Interviewer: The target is ribose-phosphate diphosphokinase from Desulfosarcina cetonica.

Target sequence: MVGNVAGRDAVIFEDEISTGGTLISTIETLRAAGARTVHAGAVHGVLCGPAIERLRDAPIDSIVVTNTVHVAPAKRLDKLTVLTVAPLFASAIERIHSGESVGALFE

Starting minibinder: DSLADMMKEVLAEQVGEELEKRFPPEEAEELKKYLPELFDEFFEEIEERRRRKGRPDSPRSLYDDFMDVFFGDQAKLLDMLEKLVRRFRRRNS

Structure prediction before any mutation:
């Protein structure tokens, strides 16, 4: 057991969420230790196999992934947020650096 | 707050990956050093707006306010990005 999470907010960061098995185990451990809220983030939301069923039922407050892996509409949950703006941030930085207009990025 | 911190971390990682596609490796690594400050500033603006509106603290409303600032306040977004590029250029000129 690492630290005291009782009554505190817990955050889990991973490179990817695939079938969700390991994430579910971590969520349950944190909740058993008394975490008030539990949030998870991953760059890659593979979300394959039983992942969506597991996450829907899990005692987790929010999950954030990005659009590096396509998240089909059938995989969407109220607790799941898919961040899609990182390519636009990077493209805007590139255009400002080169002296180009950024207006076209927001068409 | 813990949700905002998670979103900043996920965004910084993905934006860093996208920068690696657009810039030479040394420049991408240097630009990535400014991402935490960029996202700290961006999320502070979101928090300020949420406090003024009195919105409940929820994952959905935070994401909605994020998108409102990103797409709805281009002048502020561009100011933040121009500061980042200016700092990058000053160190690499």
């Amino acid at each position: 057991m690492v630290g005291n999470v009782a009554g505190r907010d817990a955050v889990i960061f991973e490179d990817e969420i695939s079938t969700g098995g390991t994430l579910i185990s971590t969520i349950e451990t944190l909740r058993a230790a008394g975490a008030r809220t539990v949030h998870a983030g991953a760059v890659h939301g593979v979300l394959c196999g039983p992942a969506i069923e597991r996450l829907r039922d899990a005692p987790i407050d929010s999950i954030v992934v990005t659009n590096t892996v396509h998240v089909a509409p059938a995989k969407r949950l109220d607790k799941l947020t898919v961040l899609t703006v990182a390519p636009l941030f990077a493209s805007a930085i590139e255009r400002i650096h080169s002296g180009e207009s950024v207006g076209a990025l927001f068409e | 707050d813990s949700l905002a911190d998670m979103m900043k971390e996920v965004l910084a990682e993905q934006v860093g990956e996208e920068l690696e596609k657009r810039f030479p490796p040394e420049e991408a690594e240097e630009l990535k050093k400014y991402l935490p400050e960029l996202f700290d500033e961006f999320f502070e603006e979101i928090e300020e707006r949420r406090r003024r509106k009195g919105r409940p603290d929820s994952p959905r409303s935070l994401y909605d306010d994020f998108m409102d600032v990103f797409f709805g306040d281009q002048a502020k977004l561009l100011d933040m990005l121009e500061k980042l590029v200016r700092r990058f250029r000053r160190r690499n000129s």

Designer: Every structure and binding effect here is computed rather than measured.

Interviewer: The first variant carries R22W and F70H. Binder Arg22 forms a salt bridge with target Glu94 and a hydrogen bond to Ser91, while binder Phe70 rests against target Val85, Leu88, Phe89 and Phe106. Would it bind less well than the starting design, our template?

Designer: Yes, far less well, by prediction. Trp22 gives up both polar bonds, and His70 finds no lasting contact. Histidine is probably too polar for that greasy patch, though either edit could be responsible.

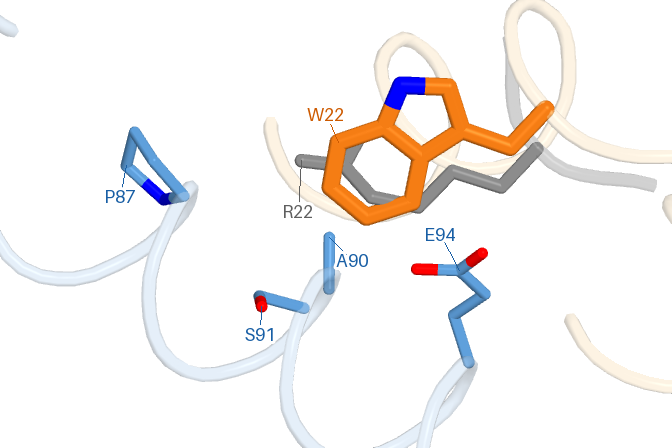
R22W beside target Ala90, Ser91 and Glu94, with the old side chain gray, the new one orange and the target's residues blue. Each close-up shows one of several predicted models, with close polar atoms joined by dashes; a bond that most other predictions lack is treated as absent in the text.

Interviewer: Next come S2T and V10A. Ser2 grazes target Asp9 and Val11, and Val10 meets target Phe13 and Gly41. Is this variant predicted to be the better binder?

Designer: No, far worse, and it cannot be placed reliably on the target. Alanine may leave too little side chain to cover the target's strands.

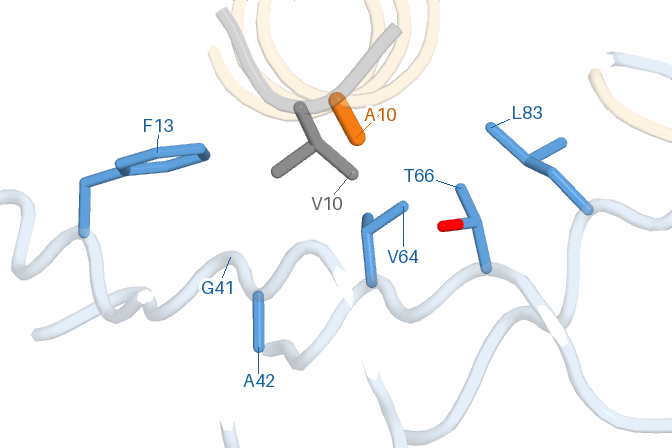
V10A with target Phe13, Gly41 and Val64.

Interviewer: Do E18D and L19V make the binder stickier? Glu18 lies against target Pro87, and Leu19 against target Ala90 and Ile93.

Designer: No, it is predicted to be less sticky. Asp18 shifts to Ala90, while Val19 only brushes Ala90 and loses Ile93. The shorter side chains seem to reach the target's helix poorly.

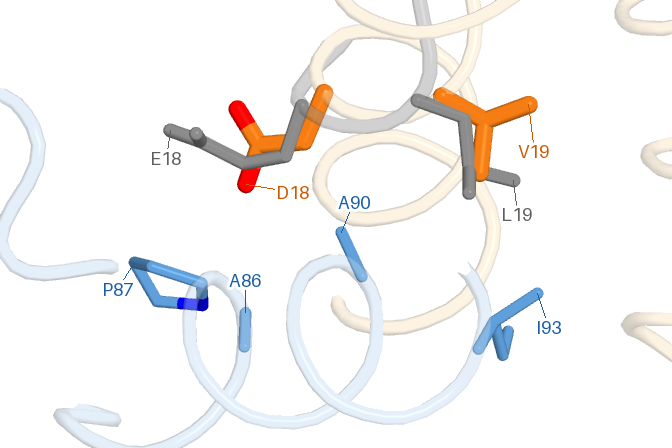
E18D and L19V with target Pro87, Ala90 and Ile93.

Interviewer: Leu11 touches target Leu83, and Phe71 touches target Leu88 and Phe106. True or false: L11G with F71V makes a weaker binder.

Designer: True, far weaker in the prediction, with no dependable binding position. Both edits remove hydrophobic surface, and glycine may also loosen the binder's first helix.

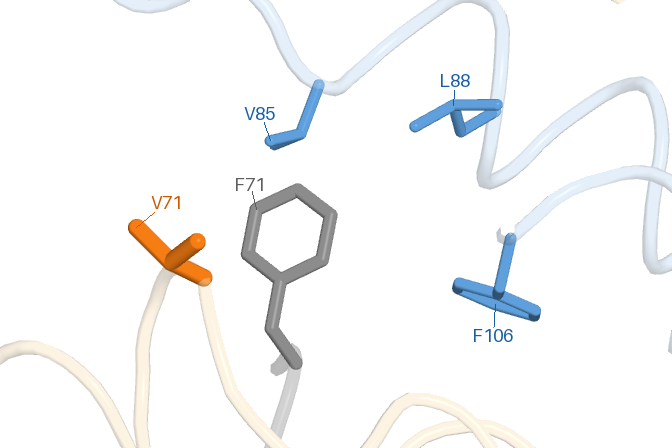
F71V, laid onto the template's pose, with target Val85, Leu88 and Phe106.

Interviewer: Tell me whether L11M with Y63L gains or loses affinity. Leu11 contacts target Leu83, and Tyr63 covers target Thr81 and Leu83.

Designer: It loses predicted affinity. Met11 keeps Leu83 and adds Phe89, but Leu63 only skims Ser62, Val64 and Thr81. The looser fit at binder position 63 may be the cost.

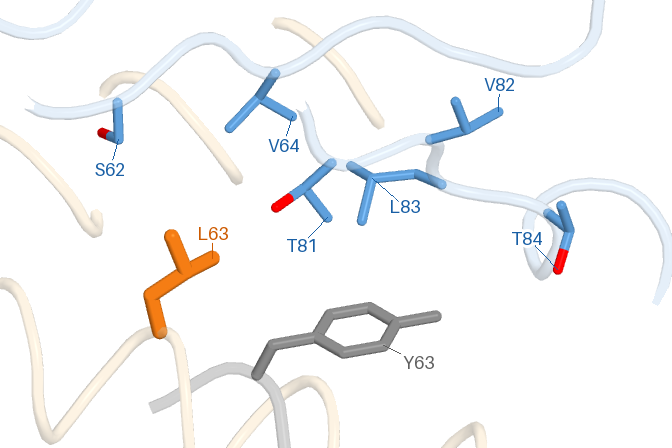
Y63L with target Ser62, Val64, Thr81 and Leu83.

Interviewer: Leu3 lightly touches target His39, Ser62 and Val64. The binder's own Val85 sits against target Ile93, Ile96 and His97. How do L3A and V85T look for binding?

Designer: Very poor: predicted binding falls steeply, and the docking is uncertain. Threonine brings a hydroxyl to a largely nonpolar contact, and alanine trims the first helix, so either could hurt.

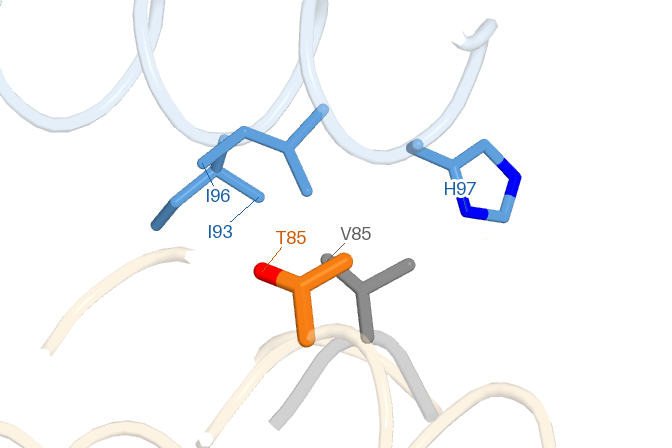
V85T with target Ile93, Ile96 and His97.

Interviewer: Now V10L and R60K. Val10 meets target Phe13 and Gly41, and Arg60 has no regular partner on the target. Would this variant bind less well than the template?

Designer: No, it is predicted to bind better, and it becomes the template. Leu10 keeps those contacts and extends to Ala42, Val43, Val64 and Leu83, while Lys60 just grazes Thr81. Binder Tyr63 also gains a hydrogen bond to the backbone of target Val85. Leucine plausibly fills space that valine leaves empty, though the edits are not separated.

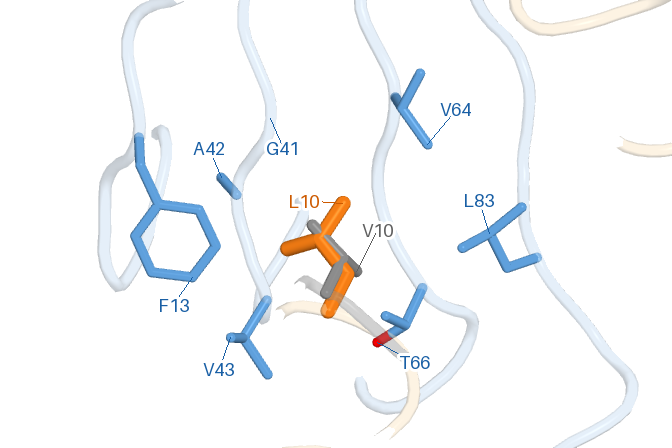
V10L with target Phe13, Gly41, Ala42, Val43, Val64 and Leu83.

Interviewer: Met6 lies on target Val11, Ala40, Gly41 and Val64, and Phe70 on target Val85, Leu88, Phe89 and Phe106. Is the variant with M6I and F70L predicted to be better?

Designer: No, comparable, so the template stays. Ile6 trades Gly41 for Phe13 and His39, and Leu70 keeps the phenylalanine's partners. Both sites seem to tolerate these hydrophobic replacements.

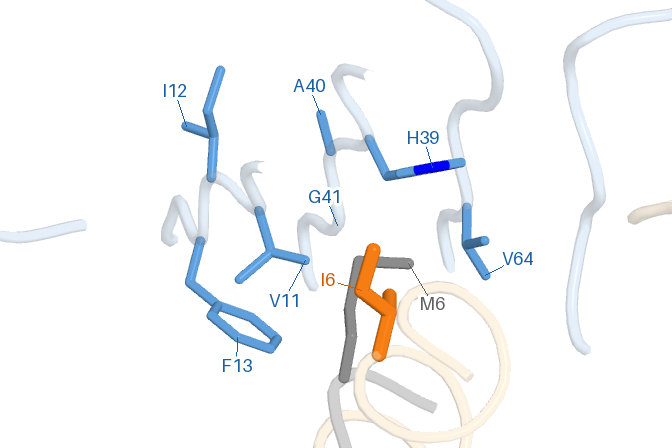
M6I with target Val11, Phe13, His39, Ala40 and Val64.

Interviewer: Does M6I make the binder stickier when paired with Q14L? Met6 sits as before, while Gln14 touches target Thr66, Thr68 and Ala86 and hydrogen-bonds to Asn67.

Designer: No, it is predicted to be far less sticky. Ile6 still covers the strands, but Leu14 loses Thr68 and the bond to Asn67. Since M6I appears in a comparable variant, I suspect this polar loop needs the glutamine's amide.

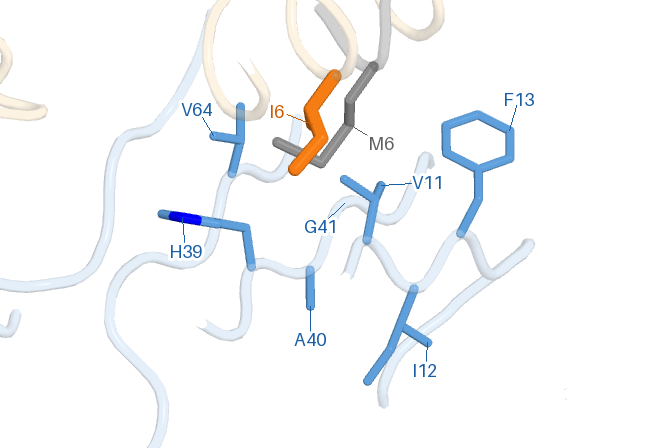
M6I with target Val11, His39, Ala40 and Val64.

Interviewer: Here M6I, at that same strand contact, joins Y34H. Tyr34 has no persistent contact with the target. True or false: this makes a weaker binder.

Designer: True, much weaker as modelled. Ile6 has the same partners as in the last variant, and His34 stays off the target. Binder Phe23 and Leu38 lose target Ile93 and Phe89, respectively. Perhaps Tyr34 supports the binder's fold, but the contacts do not explain so large a drop.

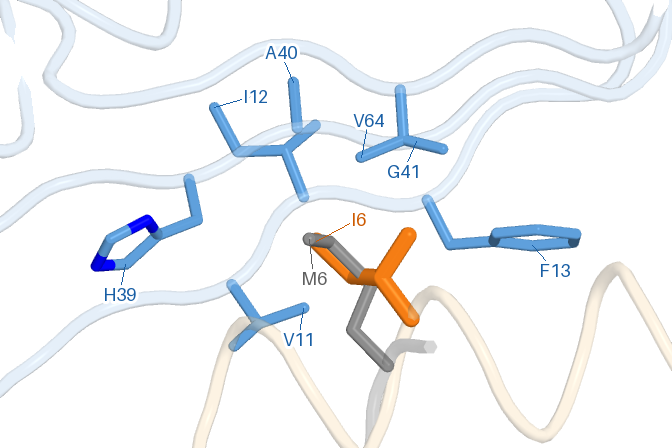
M6I among target Val11, His39, Ala40 and Val64.

Interviewer: Leu10 spans the target from Phe13 to Leu83, and Phe66 touches target Val85 and Phe89. Tell me whether L10V with F66Y gains or loses affinity.

Designer: It loses a great deal of predicted affinity, and the binder shifts position. Val10 retreats to Phe13 and Gly41, and Tyr66 has no stable contact. Besides the lost packing, the tyrosine's hydroxyl may be hard to bury there.

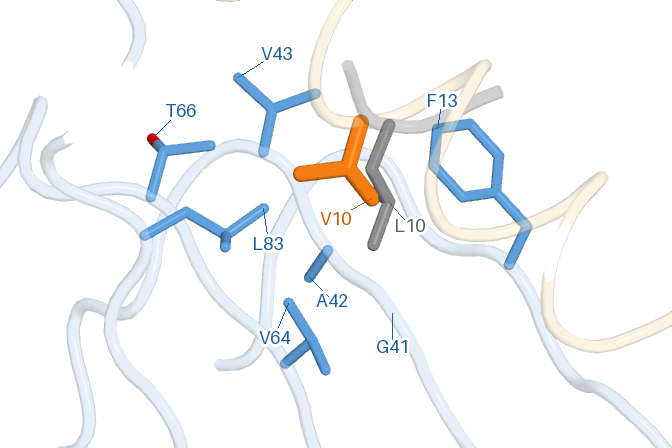
L10V with target Phe13, Gly41, Val43, Val64 and Leu83.

Interviewer: How do F23H and E82R look for binding? Phe23, in a binder loop, touches target Ile93, Glu94 and His97, and Glu82 touches target Ile96.

Designer: Very poor, with predicted binding far worse and the binder displaced. His23 hydrogen-bonds to Glu94 but leaves Ile93 and His97, and Arg82 moves to Val102. The new bond apparently cannot offset the disturbed packing along this target helix.

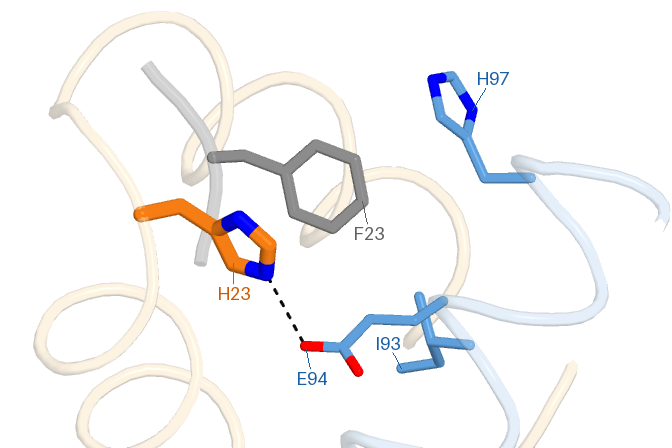
F23H with target Ile93, Glu94 and His97.

Interviewer: Take L10Y and F39N. Leu10 fills its site around target Gly41 and Val64, and Phe39 touches target Phe89. Would this variant bind less well?

Designer: Yes, far less well in the prediction, which yields no trustworthy arrangement. Tyrosine may be too bulky for the leucine's site, and asparagine is a polar substitute for an aromatic contact.

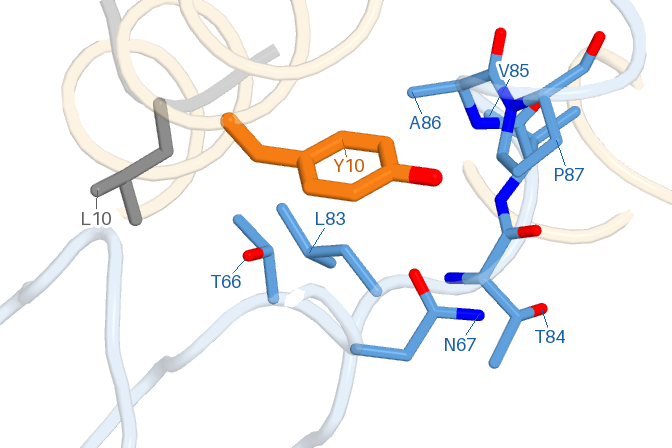
L10Y, laid onto the template's pose, with target Thr66, Asn67, Leu83 and Ala86.

Interviewer: Leu3 contacts target His39, and Gln14 bonds to target Asn67 beside Thr66, Thr68 and Ala86. Is the variant with L3I and Q14E predicted to be better?

Designer: No, worse. Ile3 keeps His39, and Glu14 keeps the packing but loses the hydrogen bond. Like leucine, glutamate lacks a side-chain donor, which again suggests that the amide matters.

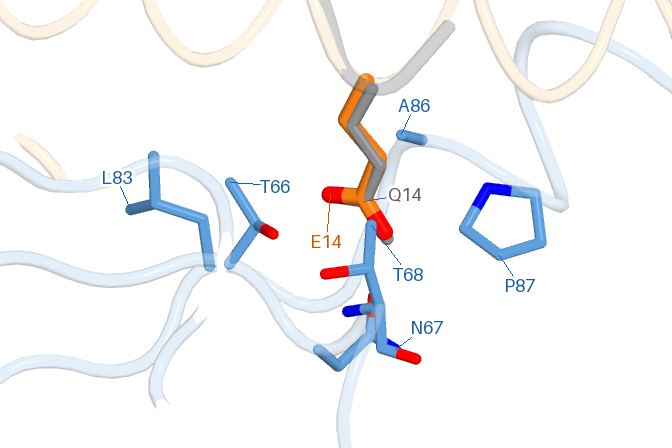
Q14E with target Thr66, Asn67, Thr68 and Ala86.

Interviewer: Do R22V and L35F make the binder stickier? Arg22 touches target Ala90 and bonds to Ser91 and Glu94, while Leu35 brushes target Ile93.

Designer: No, it is predicted to be about equally sticky, and the template stands. Val22 retains only a simple contact with Glu94, and Phe35 still just brushes Ile93. The salt bridge looks dispensable, which casts more suspicion on F70H in the first variant.

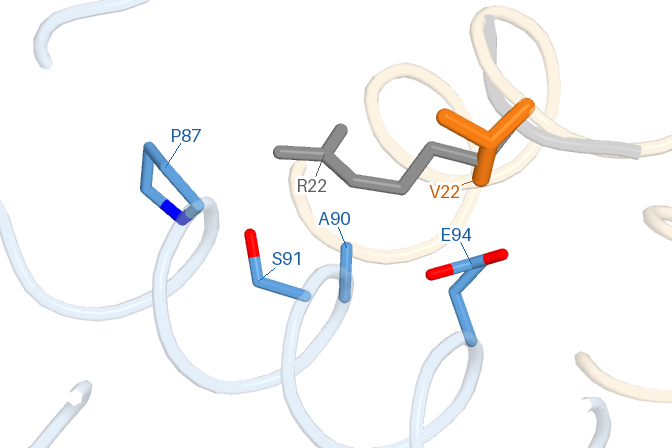
R22V with target Ala90, Ser91 and Glu94.

Interviewer: Phe39 meets target Phe89, and Phe70 meets target Val85, Leu88, Phe89 and Phe106. True or false: F39W with F70L makes a weaker binder.

Designer: True, it is predicted to be weaker. Trp39 holds Phe89, but Leu70 now reaches only Val85 and Phe89, and binder Val15 and Leu38 lose target Phe89. As F70L is tolerated alongside M6I, the larger tryptophan may be crowding this cluster.

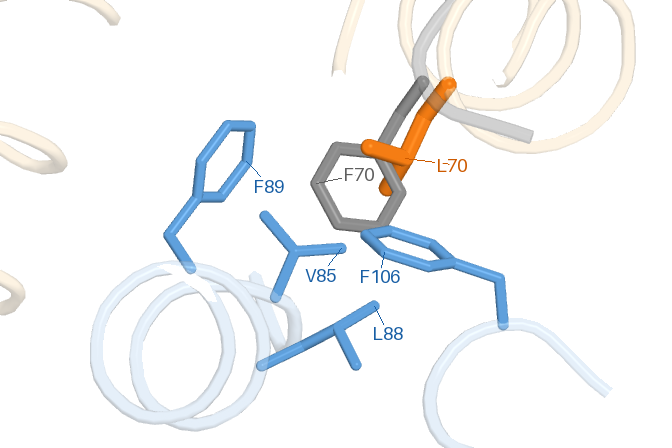
F70L with target Val85, Leu88, Phe89 and Phe106.

Interviewer: Asp5 makes no sustained target contact. Tyr63 covers target Thr81 and Leu83 and hydrogen-bonds to Thr84 and the backbones of Thr84 and Val85. Tell me whether D5E with Y63E gains or loses affinity.

Designer: It gains predicted affinity and becomes the template. Glu5 stays clear of the target. Glu63 keeps the packing and the bonds to Thr84, though not the bond to Val85, and binder Leu11 moves from target Leu83 to Ala86 and Phe89. A carboxylate may suit Thr84, to which the earlier leucine's side chain cannot bond, and Glu5 may favor the helix. Neither edit is isolated.

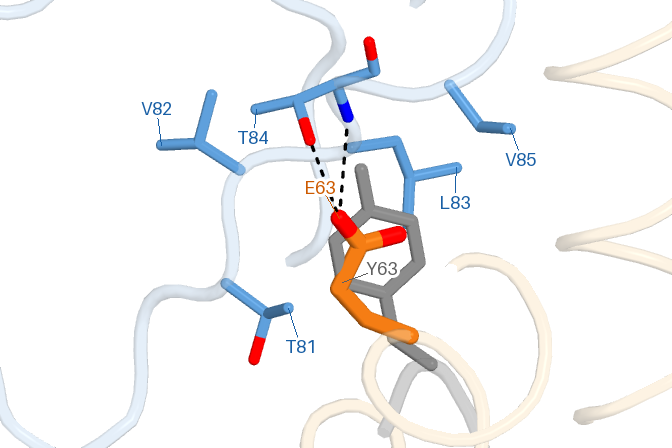
Y63E with target Thr81, Leu83, Thr84 and Val85.

Interviewer: How do M7F and E9R look for binding? Met7 touches target Val64, and Glu9 lies against target Phe13.

Designer: Poor, as predicted binding deteriorates. Phe7 contacts Leu83 instead of Val64, Arg9 keeps Phe13, and binder Leu11 loses target Phe89. The rigid ring may disturb the first helix's fit, but the charge reversal could also matter.

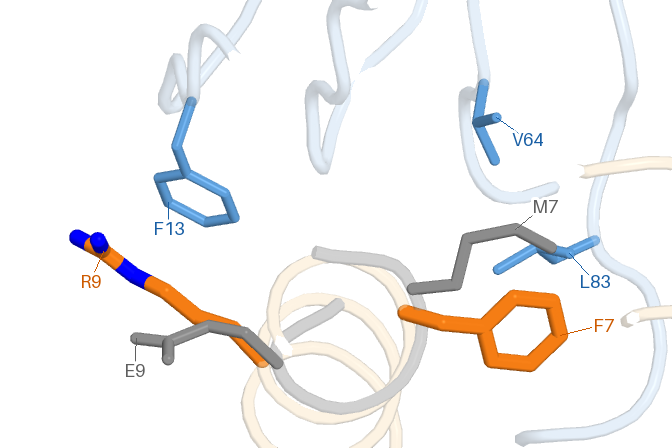
M7F and E9R with target Phe13, Val64 and Leu83.

Interviewer: Consider E17H and F70M. Glu17 skims target Val43, His44 and Thr68, and Phe70 rests on target Val85, Leu88 and Phe89. Would this variant bind less well than the template?

Designer: Yes, it is predicted to bind far less well. His17 only grazes Val43, and Met70 keeps the same partners. Binder Leu11 loses target Ala86 and Phe89, but the contacts do not really account for the size of the loss.

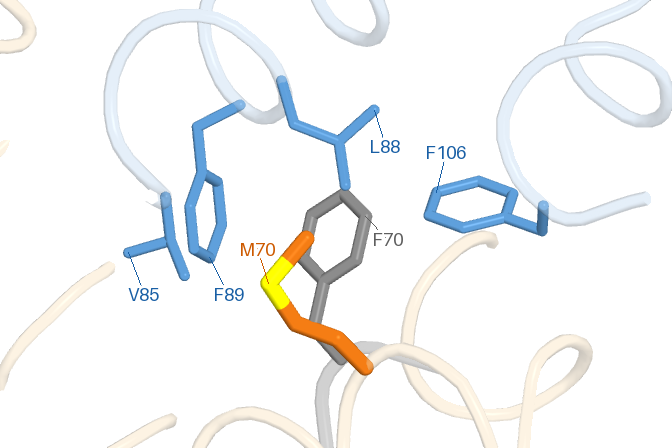
F70M with target Val85, Leu88, Phe89 and Phe106.

Interviewer: Which design comes out best overall?

Designer: The one carrying V10L, R60K, D5E and Y63E. It is predicted to bind far better than the start, with a confidently modelled interface.

Final sequence: DSLAEMMKELLAEQVGEELEKRFPPEEAEELKKYLPELFDEFFEEIEERRRRKGRPDSPKSLEDDFMDVFFGDQAKLLDMLEKLVRRFRRRNS

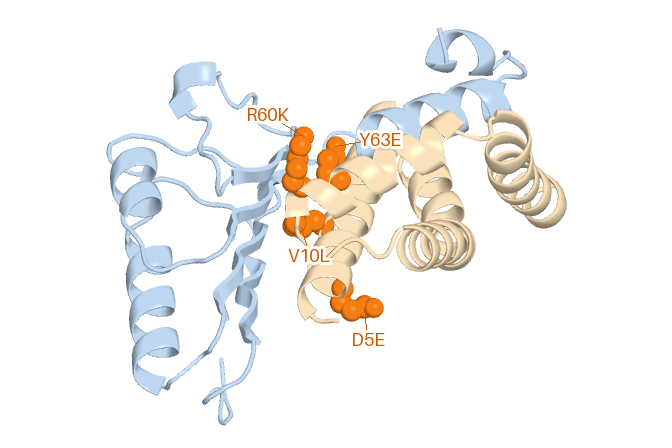
The final complex, with the target pale blue, the binder pale orange and the side chains that differ from the start as orange spheres.

Interviewer: What does this target want from a binder?

Designer: The predictions favor broad hydrophobic coverage with a few well-placed polar groups. Against the target's strands, they favor leucine at binder position 10, with methionine or isoleucine at 6. Around target Val85, Leu88, Phe89 and Phe106, they favor binder Leu11 and phenylalanines at 39, 66, 70 and 71, although leucine can serve at 70. Along target Ile93 to His97, they favor keeping binder Leu19, Phe23 and Val85.

The favored polar groups are binder Gln14, bonding to target Asn67, and binder Glu63, bonding to target Thr84. Binder Arg22 appears replaceable.

The predictions discourage shrinking the hydrophobic contacts, putting polar groups into them, or adding bulky rings at binder positions 7, 10 and 39. Even binder Tyr34, off the interface, seems worth keeping. Because the edits all come in pairs, each single-position preference remains an inference.